# Editing an antibody against YgiN, one step at a time

The starting design was an antibody Fv, a paired VH and VL, set against the quinol monooxygenase YgiN from Thermoactinomycetaceae. Structures and effects on binding here are a prediction model's informed guesses, and none was measured.

Target sequence: MNTHFGMYVKFTSHKGKRDLLVKELLTAAKNLQSIEGCLLYIINSSSSDENTVWVTEVWESPEAHKASLLLEESKAAIERAKNLIISVESIELSTIGGKGL

Starting design: VH: DVQLQESGPSLVKPSQTLSLTCSVTGDFNFFGFWSWIRKFPGNRLEYMGYVMGIGSKGYNPSLKSRISITRDTSKNQYYLDLNSVTTEDTATYYCANLATGYWGQGTLVTVSA VL: DIVLTQSPATLSVTPGNSVSLSCRASQSIKKLLHWYQQKSHESPRLLIKFANKLESGIPSRFSGSGSGTDFTLSINSVETEDFGMYFCQQLVSVIDTFGGGTKLEIK

Here is the predicted structure of the unmutated complex.
Amino acid sequence: MNTHFGMYVKFTSHKGKRDLLVKELLTAAKNLQSIEGCLLYIINSSSSDENTVWVTEVWESPEAHKASLLLEESKAAIERAKNLIISVESIELSTIGGKGL
Amino acid sequence: DVQLQESGPSLVKPSQTLSLTCSVTGDFNFFGFWSWIRKFPGNRLEYMGYVMGIGSKGYNPSLKSRISITRDTSKNQYYLDLNSVTTEDTATYYCANLATGYWGQGTLVTVSA
Amino acid sequence: DIVLTQSPATLSVTPGNSVSLSCRASQSIKKLLHWYQQKSHESPRLLIKFANKLESGIPSRFSGSGSGTDFTLSINSVETEDFGMYFCQQLVSVIDTFGGGTKLEIK
């Protein structure tokens, strides 16, 4: 059974900026549809915290994740979003499988 | 612009842990690859590993049992811990963001009894 | 693992002449390769990003080309300040990130 590189990424936005951050993350997710190494990229707004967005990510490998961040589109997206964000934290996971994969 | 500066001891005894700090001035990009690199006598460069602002890490397998790279985004700092050093770990240590090409000035660490 | 092989190990040149430095990867790294210069007692200086993009502030006599496995750094009309070590660096993996270097020295 092969495992993949998984992440839960927690974005904390500035007050009132969560919807803008979601828009940027959805644009990033759309651009990732053509990237073979990205298996899953799901954007979730927290139901209990108005300033929190969670992203569920699955990548073929840590190297695939690194390669995606070196792309010019990714750099541009990060630049547009950086002033919307107070903090970002992540939990690394070994993705075993499941529906949607 | 981003500036990086290494700090820590210049002399460490064998079997001890080498601990270095990189202080980052400017944008501590959450998705940047904040790296440690060392240059041995004889000019060989070795990429030791990285930490991202979001916490993801990658280590050179040759060091994996001895290395830890961590960060504190509230202080714009990231750190190297290299356990159980020997004289073969004598090198100039750099912090760097290699995707952007920003390097610290380097700090020579000598491992000697 | 990705191995970067730089050649030649040493290149002697008279100032004013042009040179090319080679970096070969053991497998495709697309264009994820940087070129650095390092002079004695200095930090490495980024010259070329992503195989062929000249870094801001670097003289136009430097250029890079290549994709996949074969990469070249070219220096037109070498100046005395250009002597030193040149390294290639791949951005795909952590292992074997740097080539062994080419020493550019005065003939």

Numbering runs sequentially along each chain. Binder residues are labelled VH or VL, and all others belong to the target.

VH Phe30 and VH Ile54 lay along a target strand around Val88, while VH Phe31 reached Phe11, Leu69 and Ile78. VH Phe33, VH Met52, VL Phe50 and VL Leu91 covered a helical stretch from His65 to Leu70, and VH Asp27 formed a salt bridge with Lys82. Each step began from the baseline, the best design up to that point.

## 1. VL Val92 to Phe

VL Val92, in CDR-L3, only grazed Glu63. The binder bearing Phe there was predicted to stick better than the starting design, and it became the baseline.

The ring also just brushed Glu63, and VH Asp27 lost its salt bridge with Lys82, so the contacts did not explain the gain.

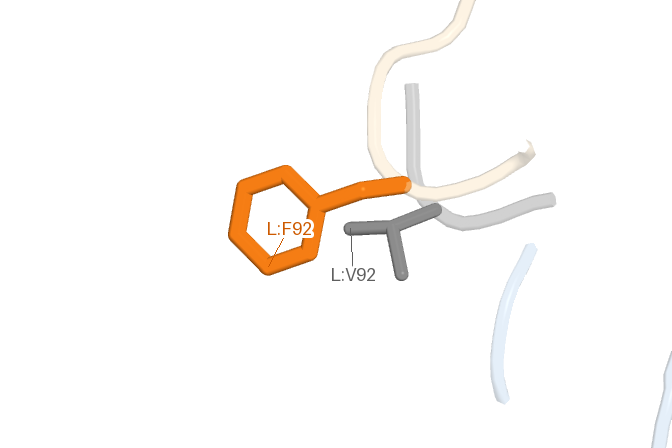
VL Val92 to Phe, with the old side chain gray and the new one orange; target residues, blue in these close-ups, are too distant to appear here. These views use one predicted model apiece and draw its polar contacts as dashes; the text follows the consensus of the predictions, so the two can differ.

## 2. VH Phe30 to Val and VH Ile54 to Leu

VH Phe30 rested on Ile85, Ser87 and Val88. VH Ile54 touched Val88 and Ser90, and its backbone hydrogen-bonded to Ser90. With both edits, the target was expected to be held far more weakly, and the baseline stood.

The model could not place this binder with confidence. Disturbing both strand contacts may have removed an anchor, though the edits could not be judged separately.

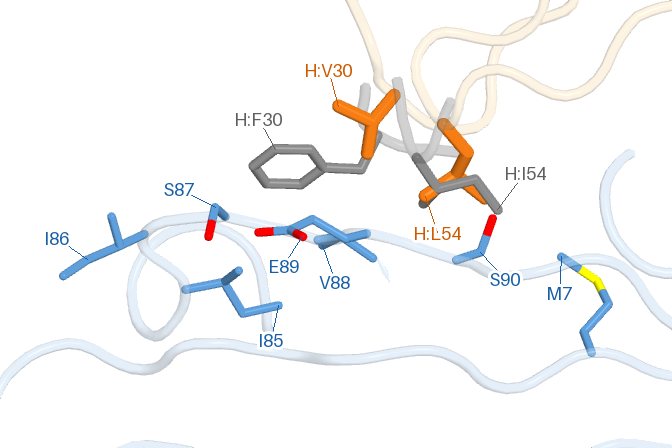
VH Phe30 to Val and VH Ile54 to Leu, with target Met7 and Ile85 through Ser90.

## 3. VL Ile29 to Val and VL Leu91 to Asp

VL Ile29 had no consistent target contact. In the baseline, VL Leu91 leaned on Leu70 and made a backbone hydrogen bond to Lys66. The predicted outcome was a steep decline, and both edits were dropped.

VL Asp91 kept the hydrogen bond, but both it and VL Phe50 lost touch with Leu70. A carboxylate was probably a poor neighbour for that greasy side chain, although VL Val29 may have contributed indirectly.

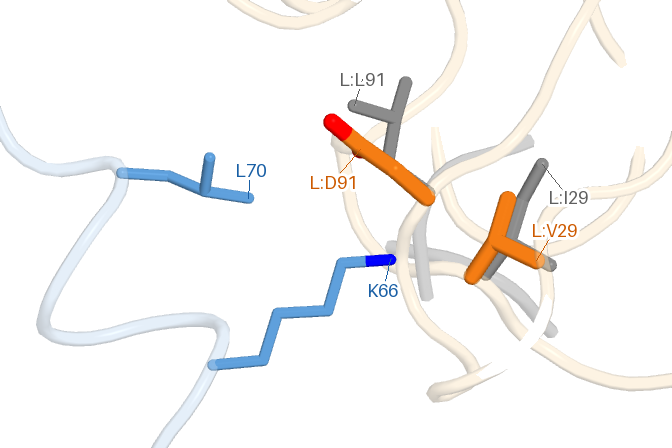
VL Leu91 to Asp and VL Ile29 to Val, with target Lys66 and Leu70.

## 4. VL Asp96 to Tyr

VL Asp96 formed a salt bridge with Lys66 in the baseline. The model's verdict on Tyr was sharply reduced binding, so Asp stayed.

Tyr lay against Lys66 but could not pair with its charge. The backbone hydrogen bonds from VL Leu91 and VL Ser93 to Lys66 disappeared, though VL Val94 gained one. The salt bridge had probably helped organize the loop around this lysine.

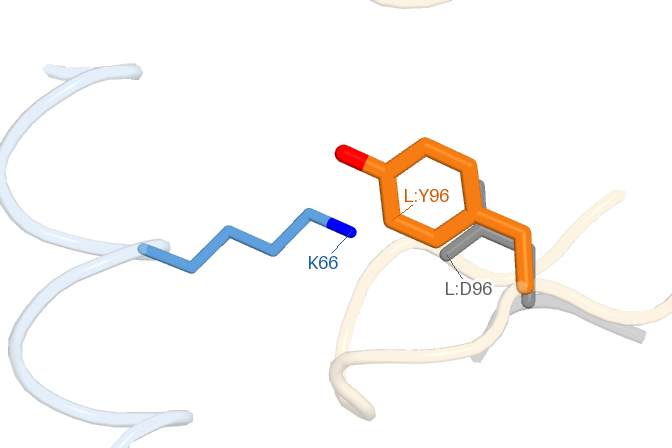
VL Asp96 to Tyr, with target Lys66.

## 5. VL Phe92 to Trp

VL Phe92 barely reached Glu63. Predicted binding after the edit was reduced, and Phe remained.

Trp made the same glancing contact, leaving the decline unexplained. Extra bulk alone did not seem to help.

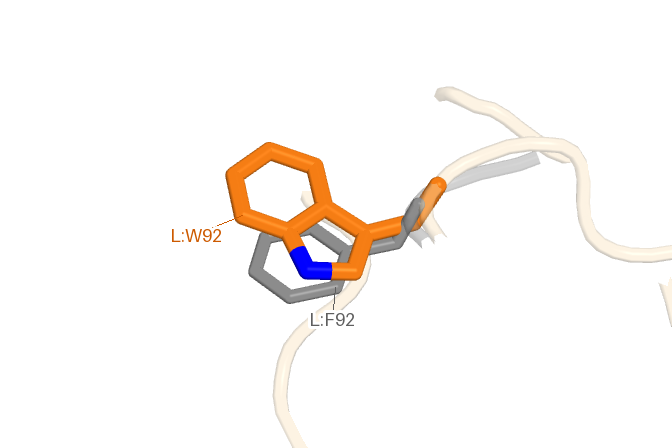
VL Phe92 to Trp, with no target residue near enough to draw.

## 6. VH Asp27 to Lys and VL Leu91 to Val

VH Asp27 sat near the like charge of Glu79, while VL Leu91 contacted Lys66 and Leu70. This variant's interface was modelled to bind worse, and it was set aside.

VH Lys27 touched Lys82 and hydrogen-bonded to Asn83. VL Val91 kept Leu70 but lost the backbone bond to Lys66, and VH Ser56 lost a hydrogen bond to Ser90. Reversing the charge may have traded one repulsion for another, but either edit could have been responsible.

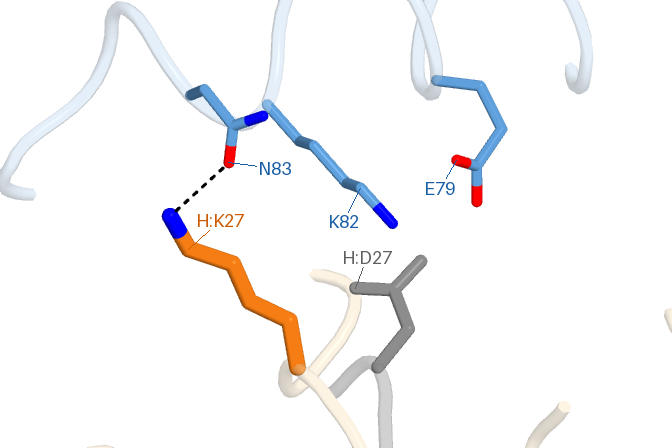
VH Asp27 to Lys, with target Glu79, Lys82 and Asn83.

## 7. VH Phe30 to Val and VH Ile54 to Val

VH Phe30 covered Ile85, Ser87 and Val88, and VH Ile54 met Val88 and Ser90. The binder bearing both valines was predicted to stick far worse than the baseline, which stayed in place.

Each valine touched only Val88, and the hydrogen bonds from VH position 54 to Ser90 were gone. Together, the shorter side chains apparently covered too little of the strand.

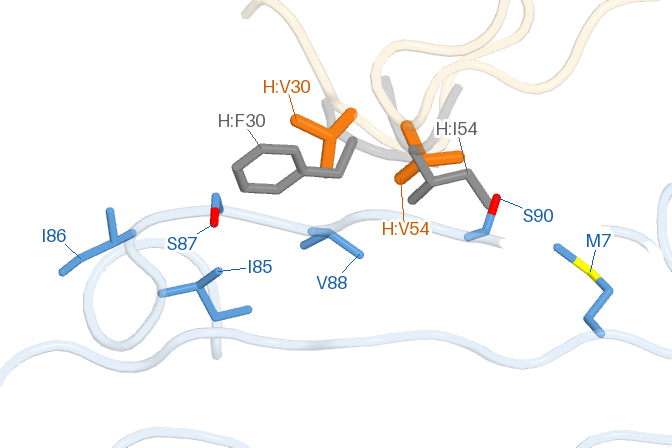
VH Phe30 to Val and VH Ile54 to Val, with target Met7, Ile85 through Val88, and Ser90.

## 8. VH Phe33 to Tyr and VL Phe92 to Val

VH Phe33 pressed against Lys66 and Leu69, while VL Phe92 skimmed Glu63. With these edits, a weaker hold was expected, and neither was adopted.

VH Tyr33 kept Lys66 but lost Leu69, and several contacts elsewhere slipped. Because the VL edit undid step 1, the decline could not be pinned on the added hydroxyl.

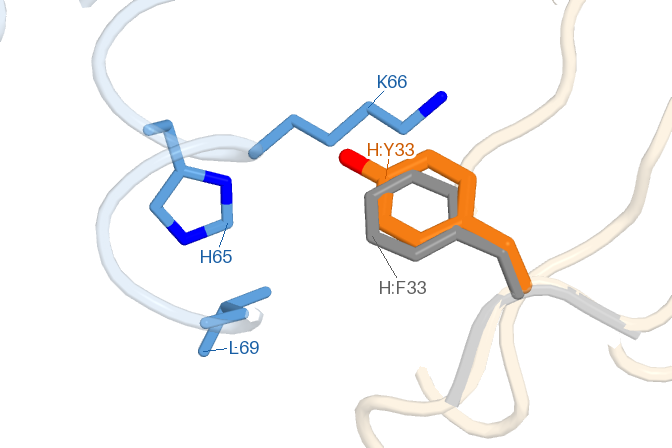
VH Phe33 to Tyr, with target His65, Lys66 and Leu69.

## 9. VL Leu91 to Val and VL Asp96 to Gln

Both original residues engaged Lys66, VL Leu91 through its backbone and VL Asp96 through its charge. VL Leu91 also touched Leu70. The computed outcome was a large decline, leaving the baseline unchanged.

No reliable binding position emerged. Neutral Gln cannot form a salt bridge, so the result fitted step 4, although the Val may have added to the loss.

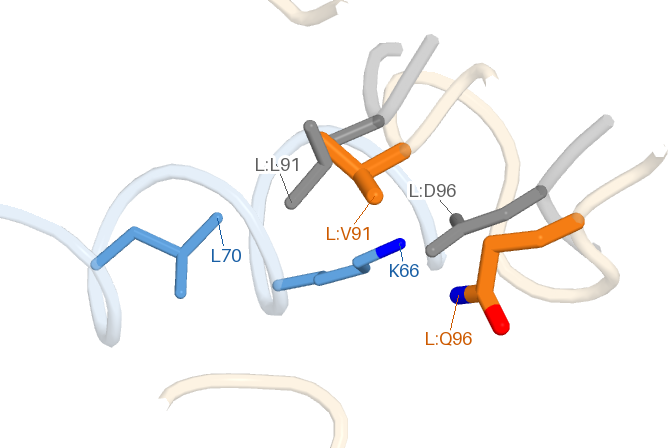
VL Leu91 to Val and VL Asp96 to Gln, with target Lys66 and Leu70.

## 10. VH Phe30 to Tyr and VH Ser56 to Leu

VH Phe30 lay over Ile85, Ser87 and Val88, and VH Ser56 hydrogen-bonded to Ser90 and Glu92. The model's verdict was improved binding, and both edits entered the baseline.

VH Tyr30 held on to Ser87 and Val88 and added a hydrogen bond to the backbone of Ile86. VH Leu56 exchanged hydrogen bonds for packing against Met7 and Glu92. Either the polar link or the added nonpolar surface could have helped.

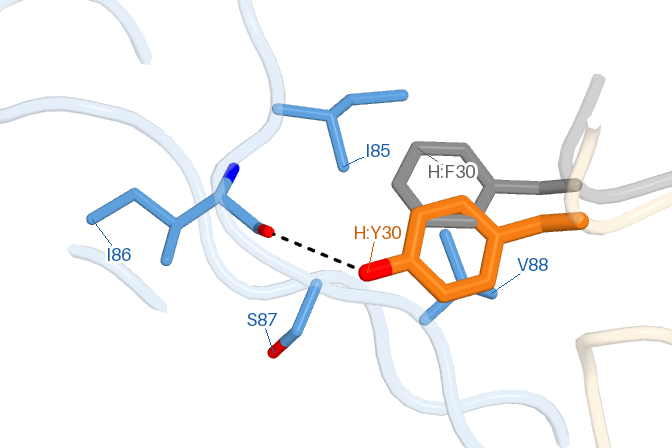
VH Phe30 to Tyr, with target Ile85 through Val88.

## 11. VL Leu91 to Glu

In the new baseline, VL Leu91 contacted the target through its backbone bond to Lys66. Predicted binding fell with Glu, so Leu was retained.

Glu lay against Lys66 and Leu70, but lost that bond and formed no salt bridge. Partly burying an unpaired charge may have outweighed the added contact.

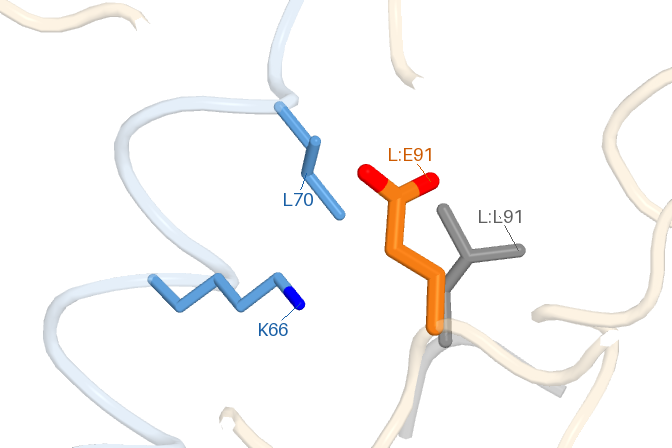
VL Leu91 to Glu, with target Lys66 and Leu70.

## 12. VH Gly55 to Ser

VH Gly55, in CDR-H2, lightly touched Ser90. The Ser variant's interface was modelled to bind far worse, and Gly stayed.

Ser gained a hydrogen bond to the backbone of Ser90, but its neighbours rearranged: VH Ile54 left Val88, VH Met52 moved from His65 to Leu69, and VH Phe31 from Leu69 to Val88. The loop may have needed glycine's small size or backbone freedom.

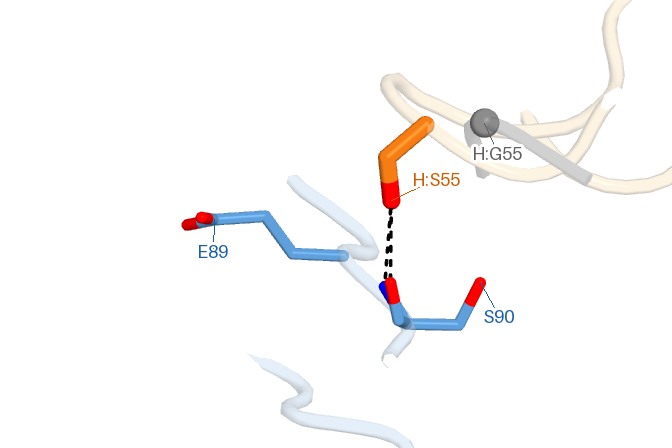
VH Gly55 to Ser, with target Glu89 and Ser90.

## 13. VH Tyr30 to Ile

VH Tyr30 hydrogen-bonded to the Ile86 backbone and rested on Ser87 and Val88. The binder bearing Ile was predicted to stick far worse than the baseline and was discarded.

Ile touched only Val88, as Val had in step 7. This lone edit suggested that a short, branched side chain could not replace the ring's reach.

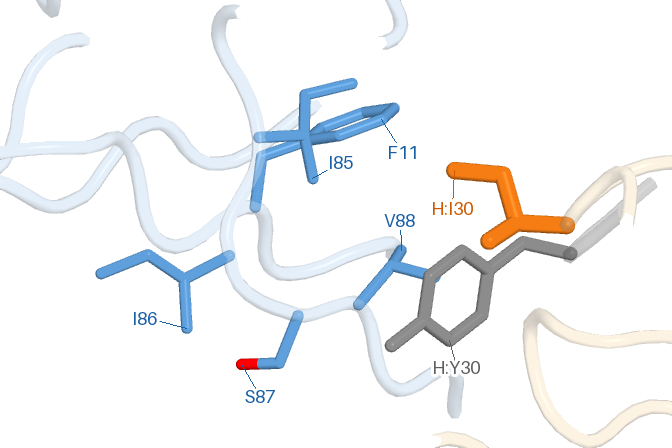
VH Tyr30 to Ile, with target Phe11 and Ile85 through Val88.

## 14. VH Tyr30 to His and VL Val94 to Thr

VH Tyr30 spanned Ile86 to Val88, while VL Val94 sat against Pro62 and Glu63. With this pair, the target was expected to be held more weakly, so the baseline stood.

VH His30 kept Ser87 and Val88 but lost the bond to Ile86, and VL Thr94 preserved its contacts. The missing bond was a plausible cause, though the more polar Thr could also have mattered.

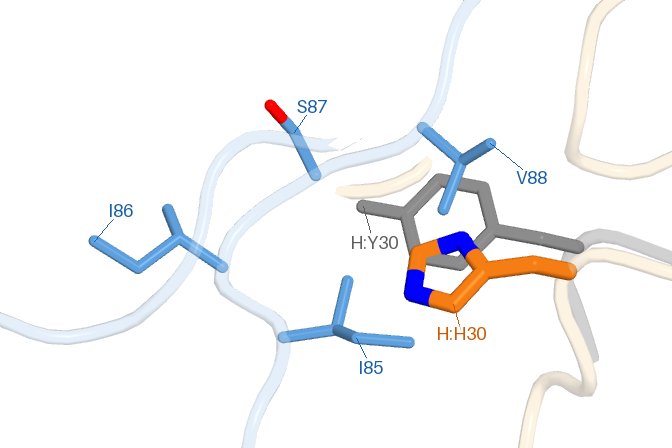
VH Tyr30 to His, with target Ile85 through Val88.

## 15. VH Gly32 to Ala and VH Thr100 to Asp

Neither VH Gly32 nor VH Thr100 had a lasting target contact. The predicted outcome was an improvement, and both edits were kept.

VH Asp100, in CDR-H3, formed a salt bridge with Lys75, while VH Ala32 stayed out of contact. VL Val94 gained Lys66 and VH Phe33 lost Leu69. The charge pair was a likely contributor, but Ala might also have steadied its loop.

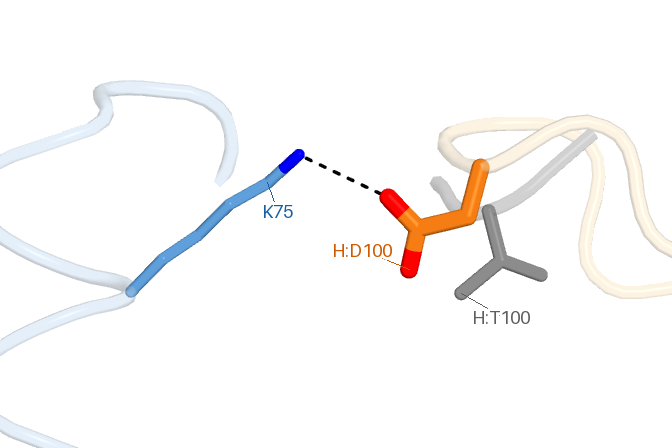
VH Thr100 to Asp, with target Lys75.

## The final design

Step 15 gave the best design overall, with a confidently modelled interface and far better predicted binding than the start. It carried VL Phe92 and VH Tyr30, Ala32, Leu56 and Asp100.

Final design: VH: DVQLQESGPSLVKPSQTLSLTCSVTGDFNYFAFWSWIRKFPGNRLEYMGYVMGIGLKGYNPSLKSRISITRDTSKNQYYLDLNSVTTEDTATYYCANLADGYWGQGTLVTVSA VL: DIVLTQSPATLSVTPGNSVSLSCRASQSIKKLLHWYQQKSHESPRLLIKFANKLESGIPSRFSGSGSGTDFTLSINSVETEDFGMYFCQQLFSVIDTFGGGTKLEIK

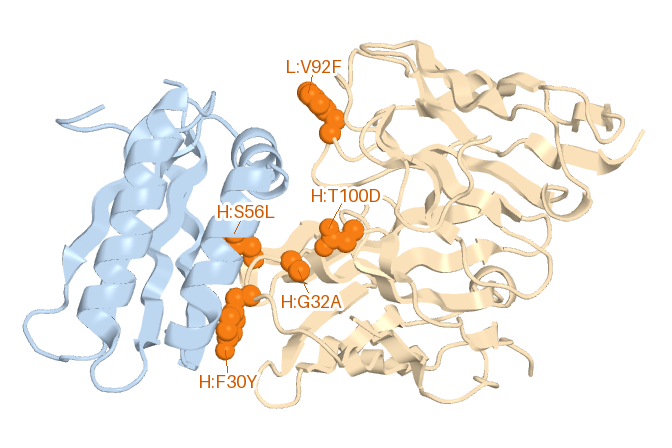
The final complex, with the target pale blue, the binder pale orange and side chains that differ from the start as orange spheres.

## What this target wants

Along the target's strand, the predictions favored an aromatic ring at VH 30, with Tyr able to reach the Ile86 backbone, and Gly at VH 55. The best design also had VH Ile54 against Val88 and Ser90, VH Leu56 against Met7, and VH Phe31 against Phe11, Leu69 and Ile78, though none was tested alone.

On the helices, they favored acidic partners for lysines: VL Asp96 for Lys66 and, less certainly, VH Asp100 for Lys75. They also preferred Leu at VL 91 and, for reasons the contacts left open, Phe at VL 92.

The predictions argued against short, branched residues at VH 30, Ser at VH 55, acids at VL 91 and neutral replacements for VL Asp96.